Minibinder design against a bacterial Immunity protein 63 domain-containing protein

The binder covers a surface of this target that runs from a cluster of strands and loops across a face of helices, mixing aromatic and aliphatic side chains with charged ones. The starting design is a helical minibinder of 63 residues. All structures and binding outcomes here are computed, not measured.

Target sequence: MNSHSLSEIKREIEQIGRRLGCPRNCLPTFGFSEDFGCPHIEVNASGLHYVVVERGVELERKTTHDLNDLLYIVFEAVTFSMAGDYELKHRIPGQDSRRILFRRQLELLGSVDADWVTRLRQDQHKILACNPFNDGVESAR

Starting binder: SIERMIRYGFKNLVGYGSIFNVFIDEFRKLSTDEEKKEFVKSFVERYKDEIKGFEKYFPFFLE

Predicted starting complex, target first:
């Protein structure tokens, strides 16, 4: 049994989205799926769920009982999307796009929660450990 | 919109460095929804053997 209602979660997510200035379509839907790879939030006896559905198939389901953890999951995805849009507008030719994207994502998330920034840095580090920055993207010679 | 529909797949490419960079570099040059749809279909076909389960990242565009 959860101590958090869908209405409470919706209110919290929308409030944080306003602080970020994110477009409404970057936020998940609440209690229903839009399909098309778009995320939605479910709340039931099993917990708080972040769910992605594509063509009627669940591609991802992340379950937690901790509201803060759910909010991180949502806003890590939201800030990734916002940072991707930012990188497209500020792209440096020949530079790994993840340099600008990851830096911007940390800035955006840091405007919301400093502890989430620590978590995000660790997640970014894991990605880079396996795939370091490579500034030779245009190398189709 | 197409941008919204690709967010999940795009985010999942971030761990495939060079492939991620090819995607974003080519996608930014496109202006119409039709160009974007065709790009994603061809991109999935191009890299499906290099990423296990790649069709799951963009299944809407595999038709």
């Amino acid at each position: 049994m959860n101590s958090h209602s869908l209405s409470e979660i919706k209110r919290e997510i929308e409030q944080i989205g306003r602080r970020l200035g994110c477009p409404r379509n970057c936020l998940p839907t609440f209690g229903f799926s839009e399909d098309f790879g778009c995320p939605h939030i479910e709340v039931n006896a099993s917990g708080l769920h972040y769910v992605v559905v594509e063509r009627g198939v669940e591609l991802e389901r992340k379950t937690t009982h901790d509201l803060n953890d759910l909010l991180y999951i949502v806003f890590e995805a939201v800030t990734f999307s916002m940072a991707g849009d930012y990188e497209l507008k500020h792209r440096i030719p020949g530079q790994d796009s993840r340099r600008i994207l990851f830096r911007r994502q940390l800035e955006l998330l840091g405007s919301v929660d400093a502890d989430w920034v620590t978590r995000l840095r660790q997640d970014q580090h894991k990605i880079l450990a396996c795939n370091p920055f490579n500034d030779g993207v245009e190398s189709a010679r | 919109s197409i941008e919204r529909m690709i967010r999940y797949g795009f985010k999942n490419l971030v761990g495939y460095g060079s492939i991620f960079n090819v995607f974003i570099d080519e996608f930014r040059k496109l202006s119409t929804d039709e160009e974007k749809k065709e790009f994603v279909k061809s991109f999935v076909e191009r890299y499906k053997d290099e990423i296990k389960g790649f069709e799951k990242y963009f299944p809407f565009f595999l038709e």

Each mutant is compared with the parent sequence, the best design up to that point.

1. F20Q and N21L alter helix 2, where Phe20 rests against target Phe80, Arg98 and Leu101, and Asn21 hydrogen-bonds to target Asp96 and Ser97. The parent sequence is predicted to remain by far the better binder. The mutant cannot be placed reliably, perhaps because it gives up hydrophobic and polar contacts together.

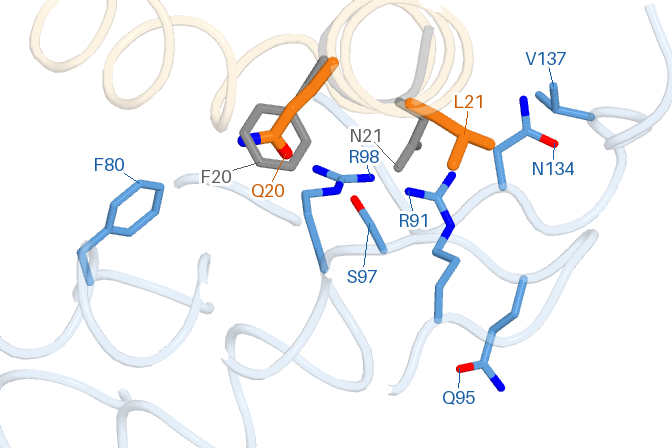
F20Q and N21L near target Phe80, Ser97 and Arg98, with old side chains gray, new ones orange and target residues blue. Throughout, dashed lines are the polar contacts of just the one model drawn; only those that persist from model to model count as bonds in the text.

2. Y8V and F60Y replace Tyr8, which touches target Val52, Leu59 and Glu60, and Phe60, which meets target Phe36 and Glu54. Predicted affinity falls. Tyr60 adds hydrogen bonds, including one to target Asp35, but Val8 reaches only target Gly37 and Val52. Losing the ring at position 8 may outweigh any gain.

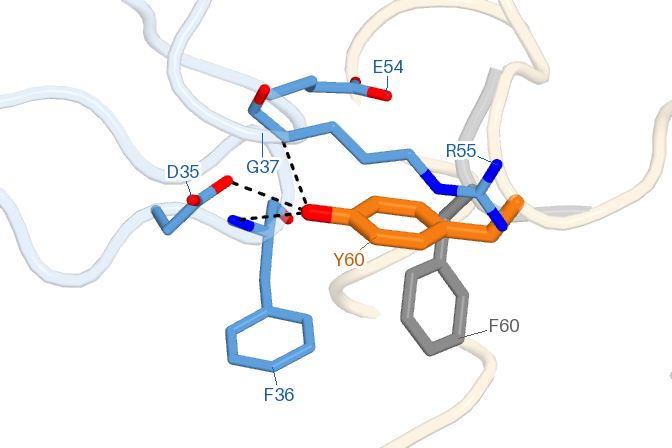
F60Y beside target Asp35, Phe36, Glu54 and Arg55.

3. G15V and F58H change a loop glycine whose backbone hydrogen-bonds to target Asn131 and a phenylalanine that grazes target Glu54. The swaps seem to leave computed affinity lower. No dependable bound structure emerges, so contacts cannot explain the result.

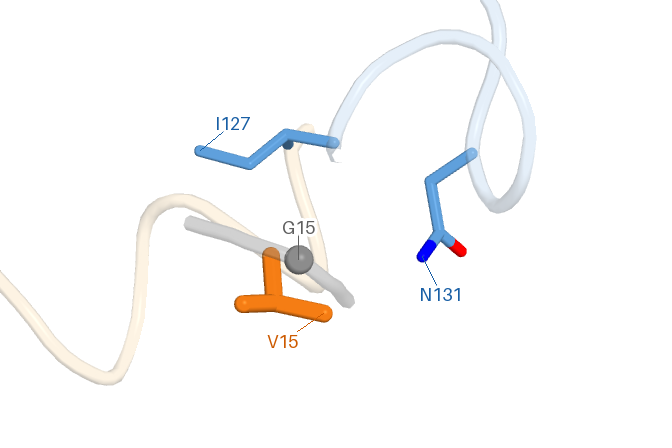
G15V near target Ile127 and Asn131.

4. R28Y and E63Q replace Arg28, lying against target Leu88 and Arg91, and the terminal Glu63, which brushes target Arg55. This mutant is predicted to far outperform the parent sequence, and both swaps carry forward. Tyr28 keeps the Leu88 contact, and Gln63 hydrogen-bonds to Arg55. Relief of repulsion between Arg28 and Arg91 plausibly helps, though neither swap is tested alone.

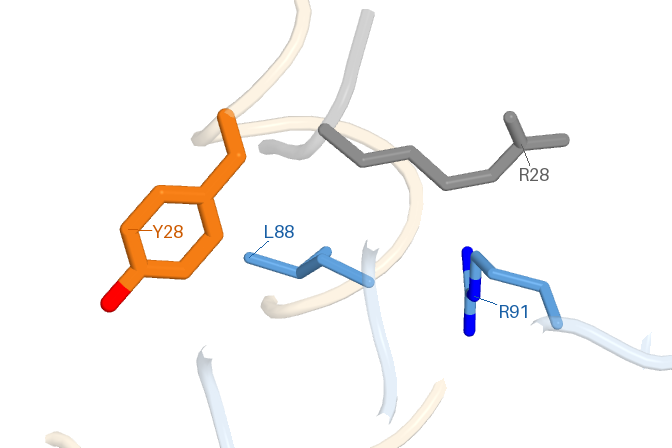
R28Y beside target Leu88 and Arg91.

5. V22D and D25Y change Val22, which has no lasting target contact, and Asp25, salt-bridged to target Arg91. Predicted affinity stays about level, and the parent sequence is kept. Tyr25 lies against target Arg91, Val137 and Ala140 and hydrogen-bonds to nearby target backbone, which may offset the lost salt bridge.

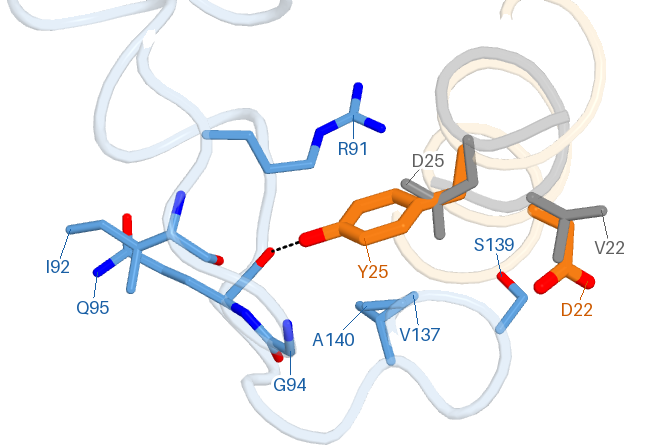
V22D and D25Y with target Arg91, Ile92, Val137 and Ala140.

6. Y16T and I24V shrink Tyr16, which skims target Asn131, and Ile24, seated against target Leu88 and Ser97. Modelled affinity appears lower. Thr16 remains marginal, while Val24 hardly reaches the target, suggesting that valine is too short here.

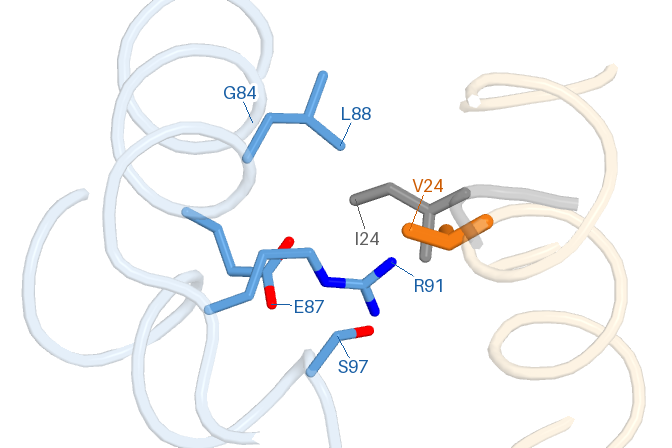
I24V near target Glu87, Leu88, Arg91 and Ser97.

7. Y28I and Q63W replace the tyrosine on target Leu88 and the glutamine bonded to target Arg55. The parent sequence is expected to stay the better binder. Both new residues keep their partners, but the Arg55 hydrogen bond disappears and binder Arg7 loses contacts with target Asn25 and Cys26. Either loss could contribute.

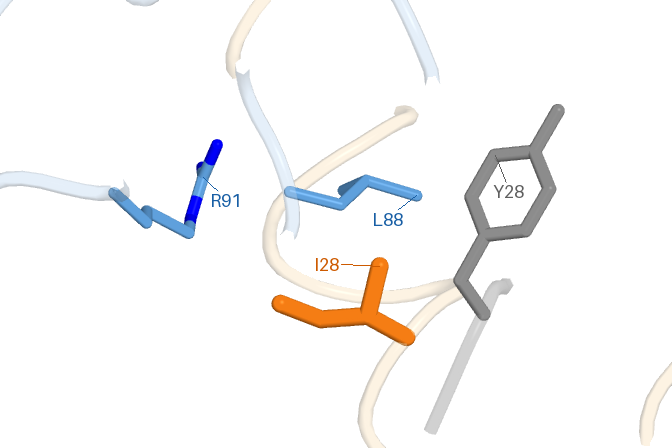
Y28I beside target Leu88 and Arg91.

8. Y8D and Q63D put aspartates where Tyr8 covers target Val52, Leu59 and Glu60 and where Gln63 meets target Arg55. Predicted affinity falls sharply. Asp8 loses the packing and sits near the negative Glu60, while Asp63 makes no stable contact. Lost hydrophobic cover and charge repulsion are likely causes.

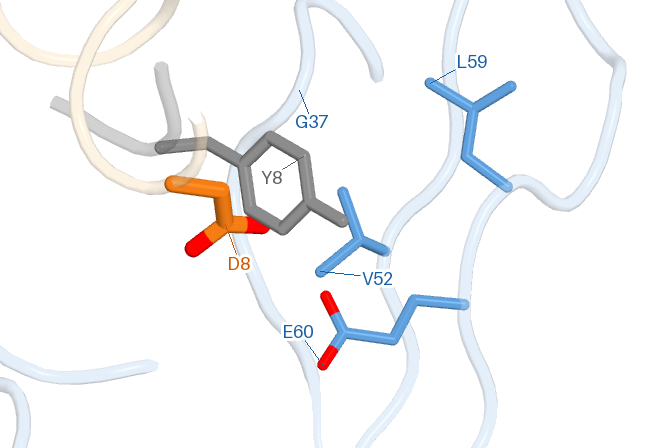
Y8D with target Val52, Leu59 and Glu60.

9. R4S and Q63W replace Arg4, which salt-bridges to target Glu34 and contacts target Asn25 and Cys38, and Gln63, bonded to target Arg55. The pair seems to leave computed affinity lower. Ser4 scarcely touches the target, and Trp63 packs without a hydrogen bond. The missing salt bridge may matter, but Q63W is shared with mutant 7 and could also be responsible.

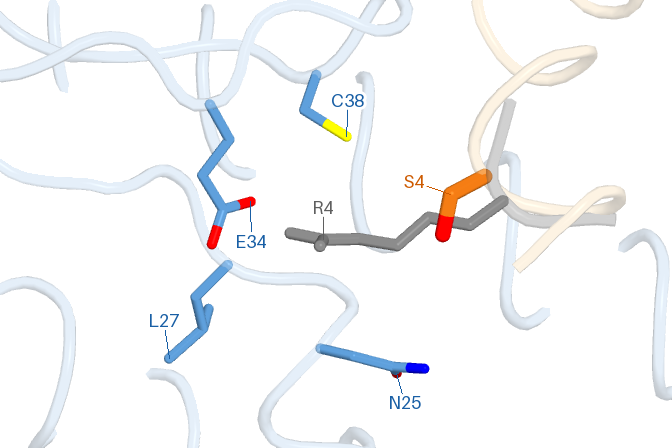
R4S near target Asn25, Glu34 and Cys38.

10. S31K and P59S change Ser31, in a loop without steady target contact, and Pro59, which leans on target Glu54 and Leu59. The mutant is predicted to outperform the parent sequence and replaces it. Lys31 finds no partner, but Ser59 hydrogen-bonds to Glu54 through backbone and side chain, and binder Lys56 and Tyr57 now reach Leu59. Serine's amide hydrogen and hydroxyl, both absent from proline, may explain the pair's gain.

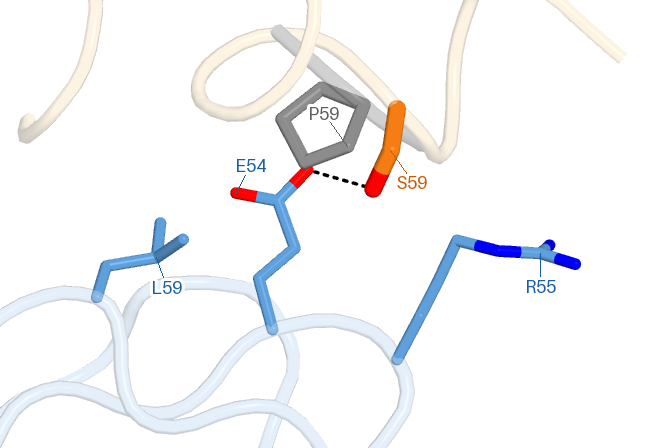
P59S beside target Glu54, Arg55 and Leu59.

11. K11W and K56V replace Lys11, which salt-bridges to target Glu76 while lying across target Ala77 and Phe80, and Lys56, on target Leu59. Predicted affinity drops steeply. Trp11 retains only Phe80, and Val56 loses touch with the target. The broken salt bridge is probably part of the cost.

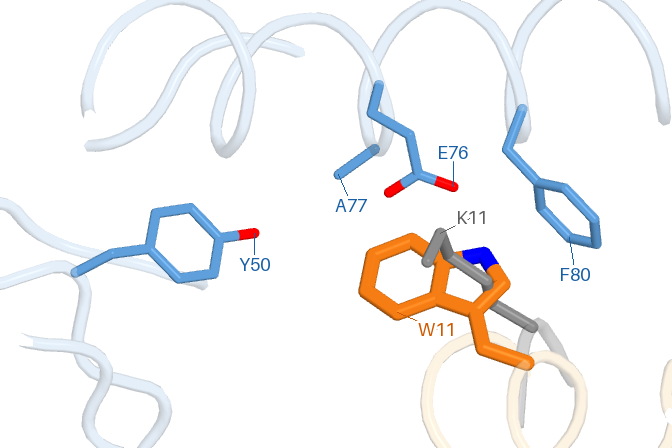
K11W with target Glu76, Ala77 and Phe80.

12. G15E and Y28K alter the glycine bonded to target Asn131 and the tyrosine on target Leu88. Modelled affinity appears much lower. Glu15 keeps the backbone bond and touches target Ile127, whereas Lys28 leaves Leu88 and sits by target Arg91. Renewed positive-charge repulsion would fit mutant 4, although the loop may also prefer glycine.

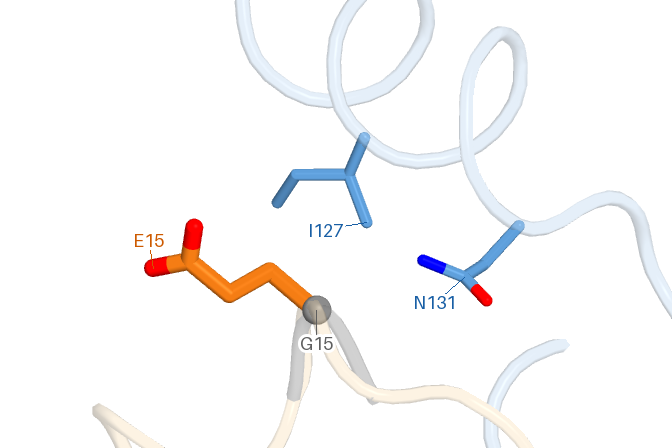
G15E near target Ile127 and Asn131.

13. K11M and D25N neutralize the binder's partners for target Glu76 and Arg91, respectively. The parent sequence is expected to bind far better. Met11 still lies on target Ala77 and Phe80, and binder Asn25 hydrogen-bonds to Arg91, but both salt bridges are gone. Since mutant 5 tolerates losing Asp25, the charge of Lys11 looks the more important.

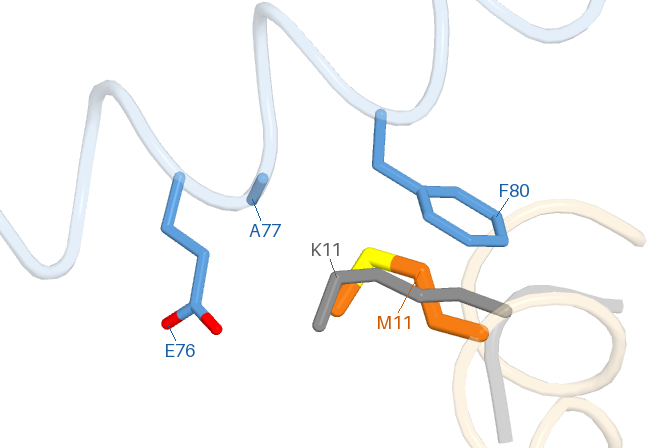
K11M with target Glu76, Ala77 and Phe80.

14. S18N and F60Y change Ser18, which lacks a regular partner, and Phe60, nestled against target Phe36, Glu54 and Arg55. Predicted affinity rises, and both swaps carry forward. Asn18 stays unengaged, while Tyr60 keeps the packing and hydrogen-bonds to target Asp35. That bond is the likeliest benefit, which points to Y8V as the liability in mutant 2.

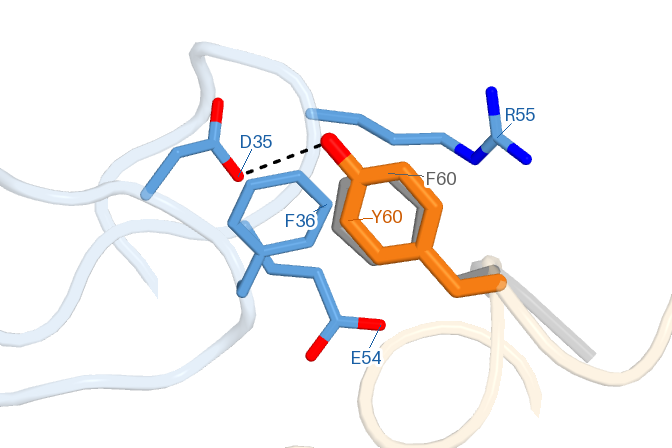
F60Y among target Asp35, Phe36, Glu54 and Arg55.

15. R4F and Y57L replace the arginine bonded to target Glu34 and Asn25 and the tyrosine on target Leu59. The swaps seem to leave computed affinity lower. Phe4 touches target Asn25, Cys26, Cys38 and Pro39, and Leu57 only grazes the surface. The added packing apparently cannot repay the polar bonds and the Leu59 contact given up.

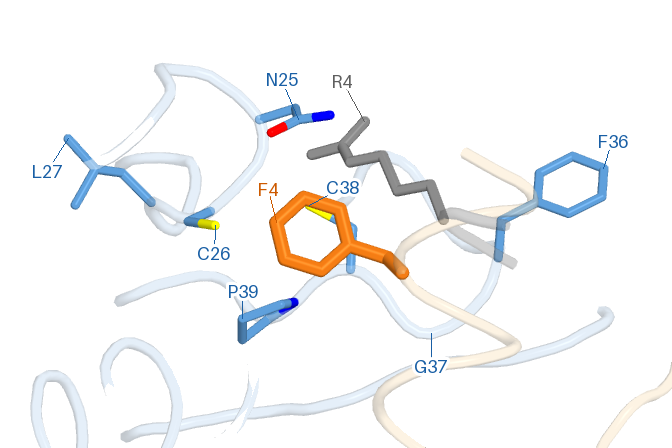
R4F near target Asn25, Cys26, Cys38 and Pro39.

16. Y8F and Q63E change Tyr8, now hydrogen-bonded to target Glu60, and Gln63, resting on target Arg55. The mutant is predicted to roughly match the parent sequence, which is kept. Phe8 still covers target Val52, Leu59 and Glu60, while Glu63 only brushes Arg55. The ring at position 8 seems to matter more than its hydroxyl.

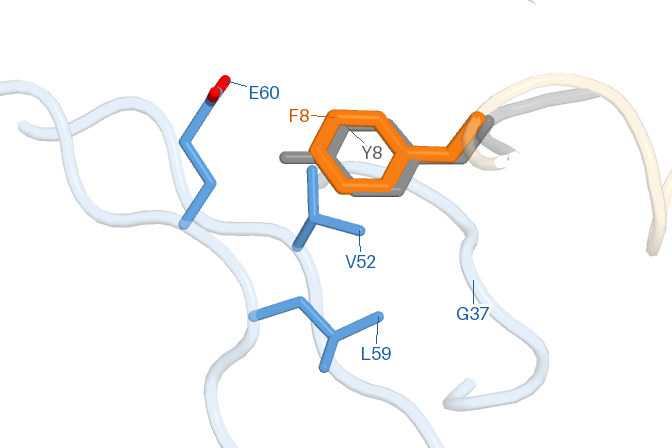
Y8F with target Val52, Leu59 and Glu60.

The best design is mutant 14, carrying S18N, R28Y, S31K, P59S, F60Y and E63Q. It is predicted to bind far better than the starting design, with a confidently modelled interface.

Final binder: SIERMIRYGFKNLVGYGNIFNVFIDEFYKLKTDEEKKEFVKSFVERYKDEIKGFEKYFSYFLQ

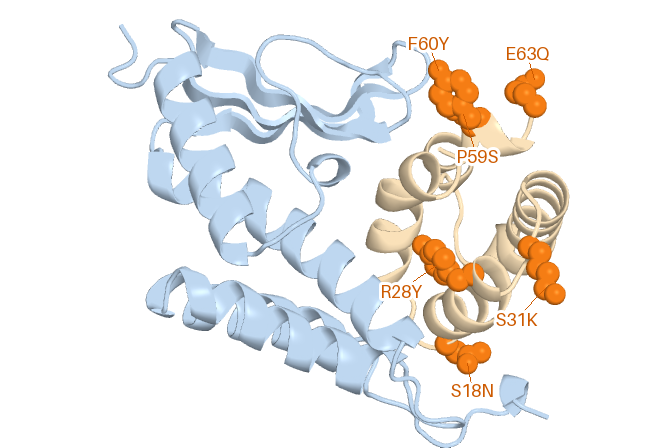
The final complex, with the target pale blue, the binder pale orange and side chains that differ from the start as orange spheres.

Because the swaps come in pairs, preferences at single positions are inferred. On binder helix 1, the predictions favor Arg4 and Lys11 opposite target Glu34 and Glu76, and an aromatic ring at position 8 over target Val52 and Leu59. They favor glycine at loop position 15, then Phe20, Ile24 and Tyr28 against the target helices around Phe80 and Leu88, with Asn21 supplying hydrogen bonds. Near the binder's end, they favor Ser59 and Tyr60, whose hydroxyls reach target Glu54 and Asp35. They disfavor positive charge at position 28 beside target Arg91, negative charge at position 8 beside target Glu60, neutral replacements for Arg4 or Lys11, shorter side chains at positions 8 and 24, and possibly tryptophan at position 63.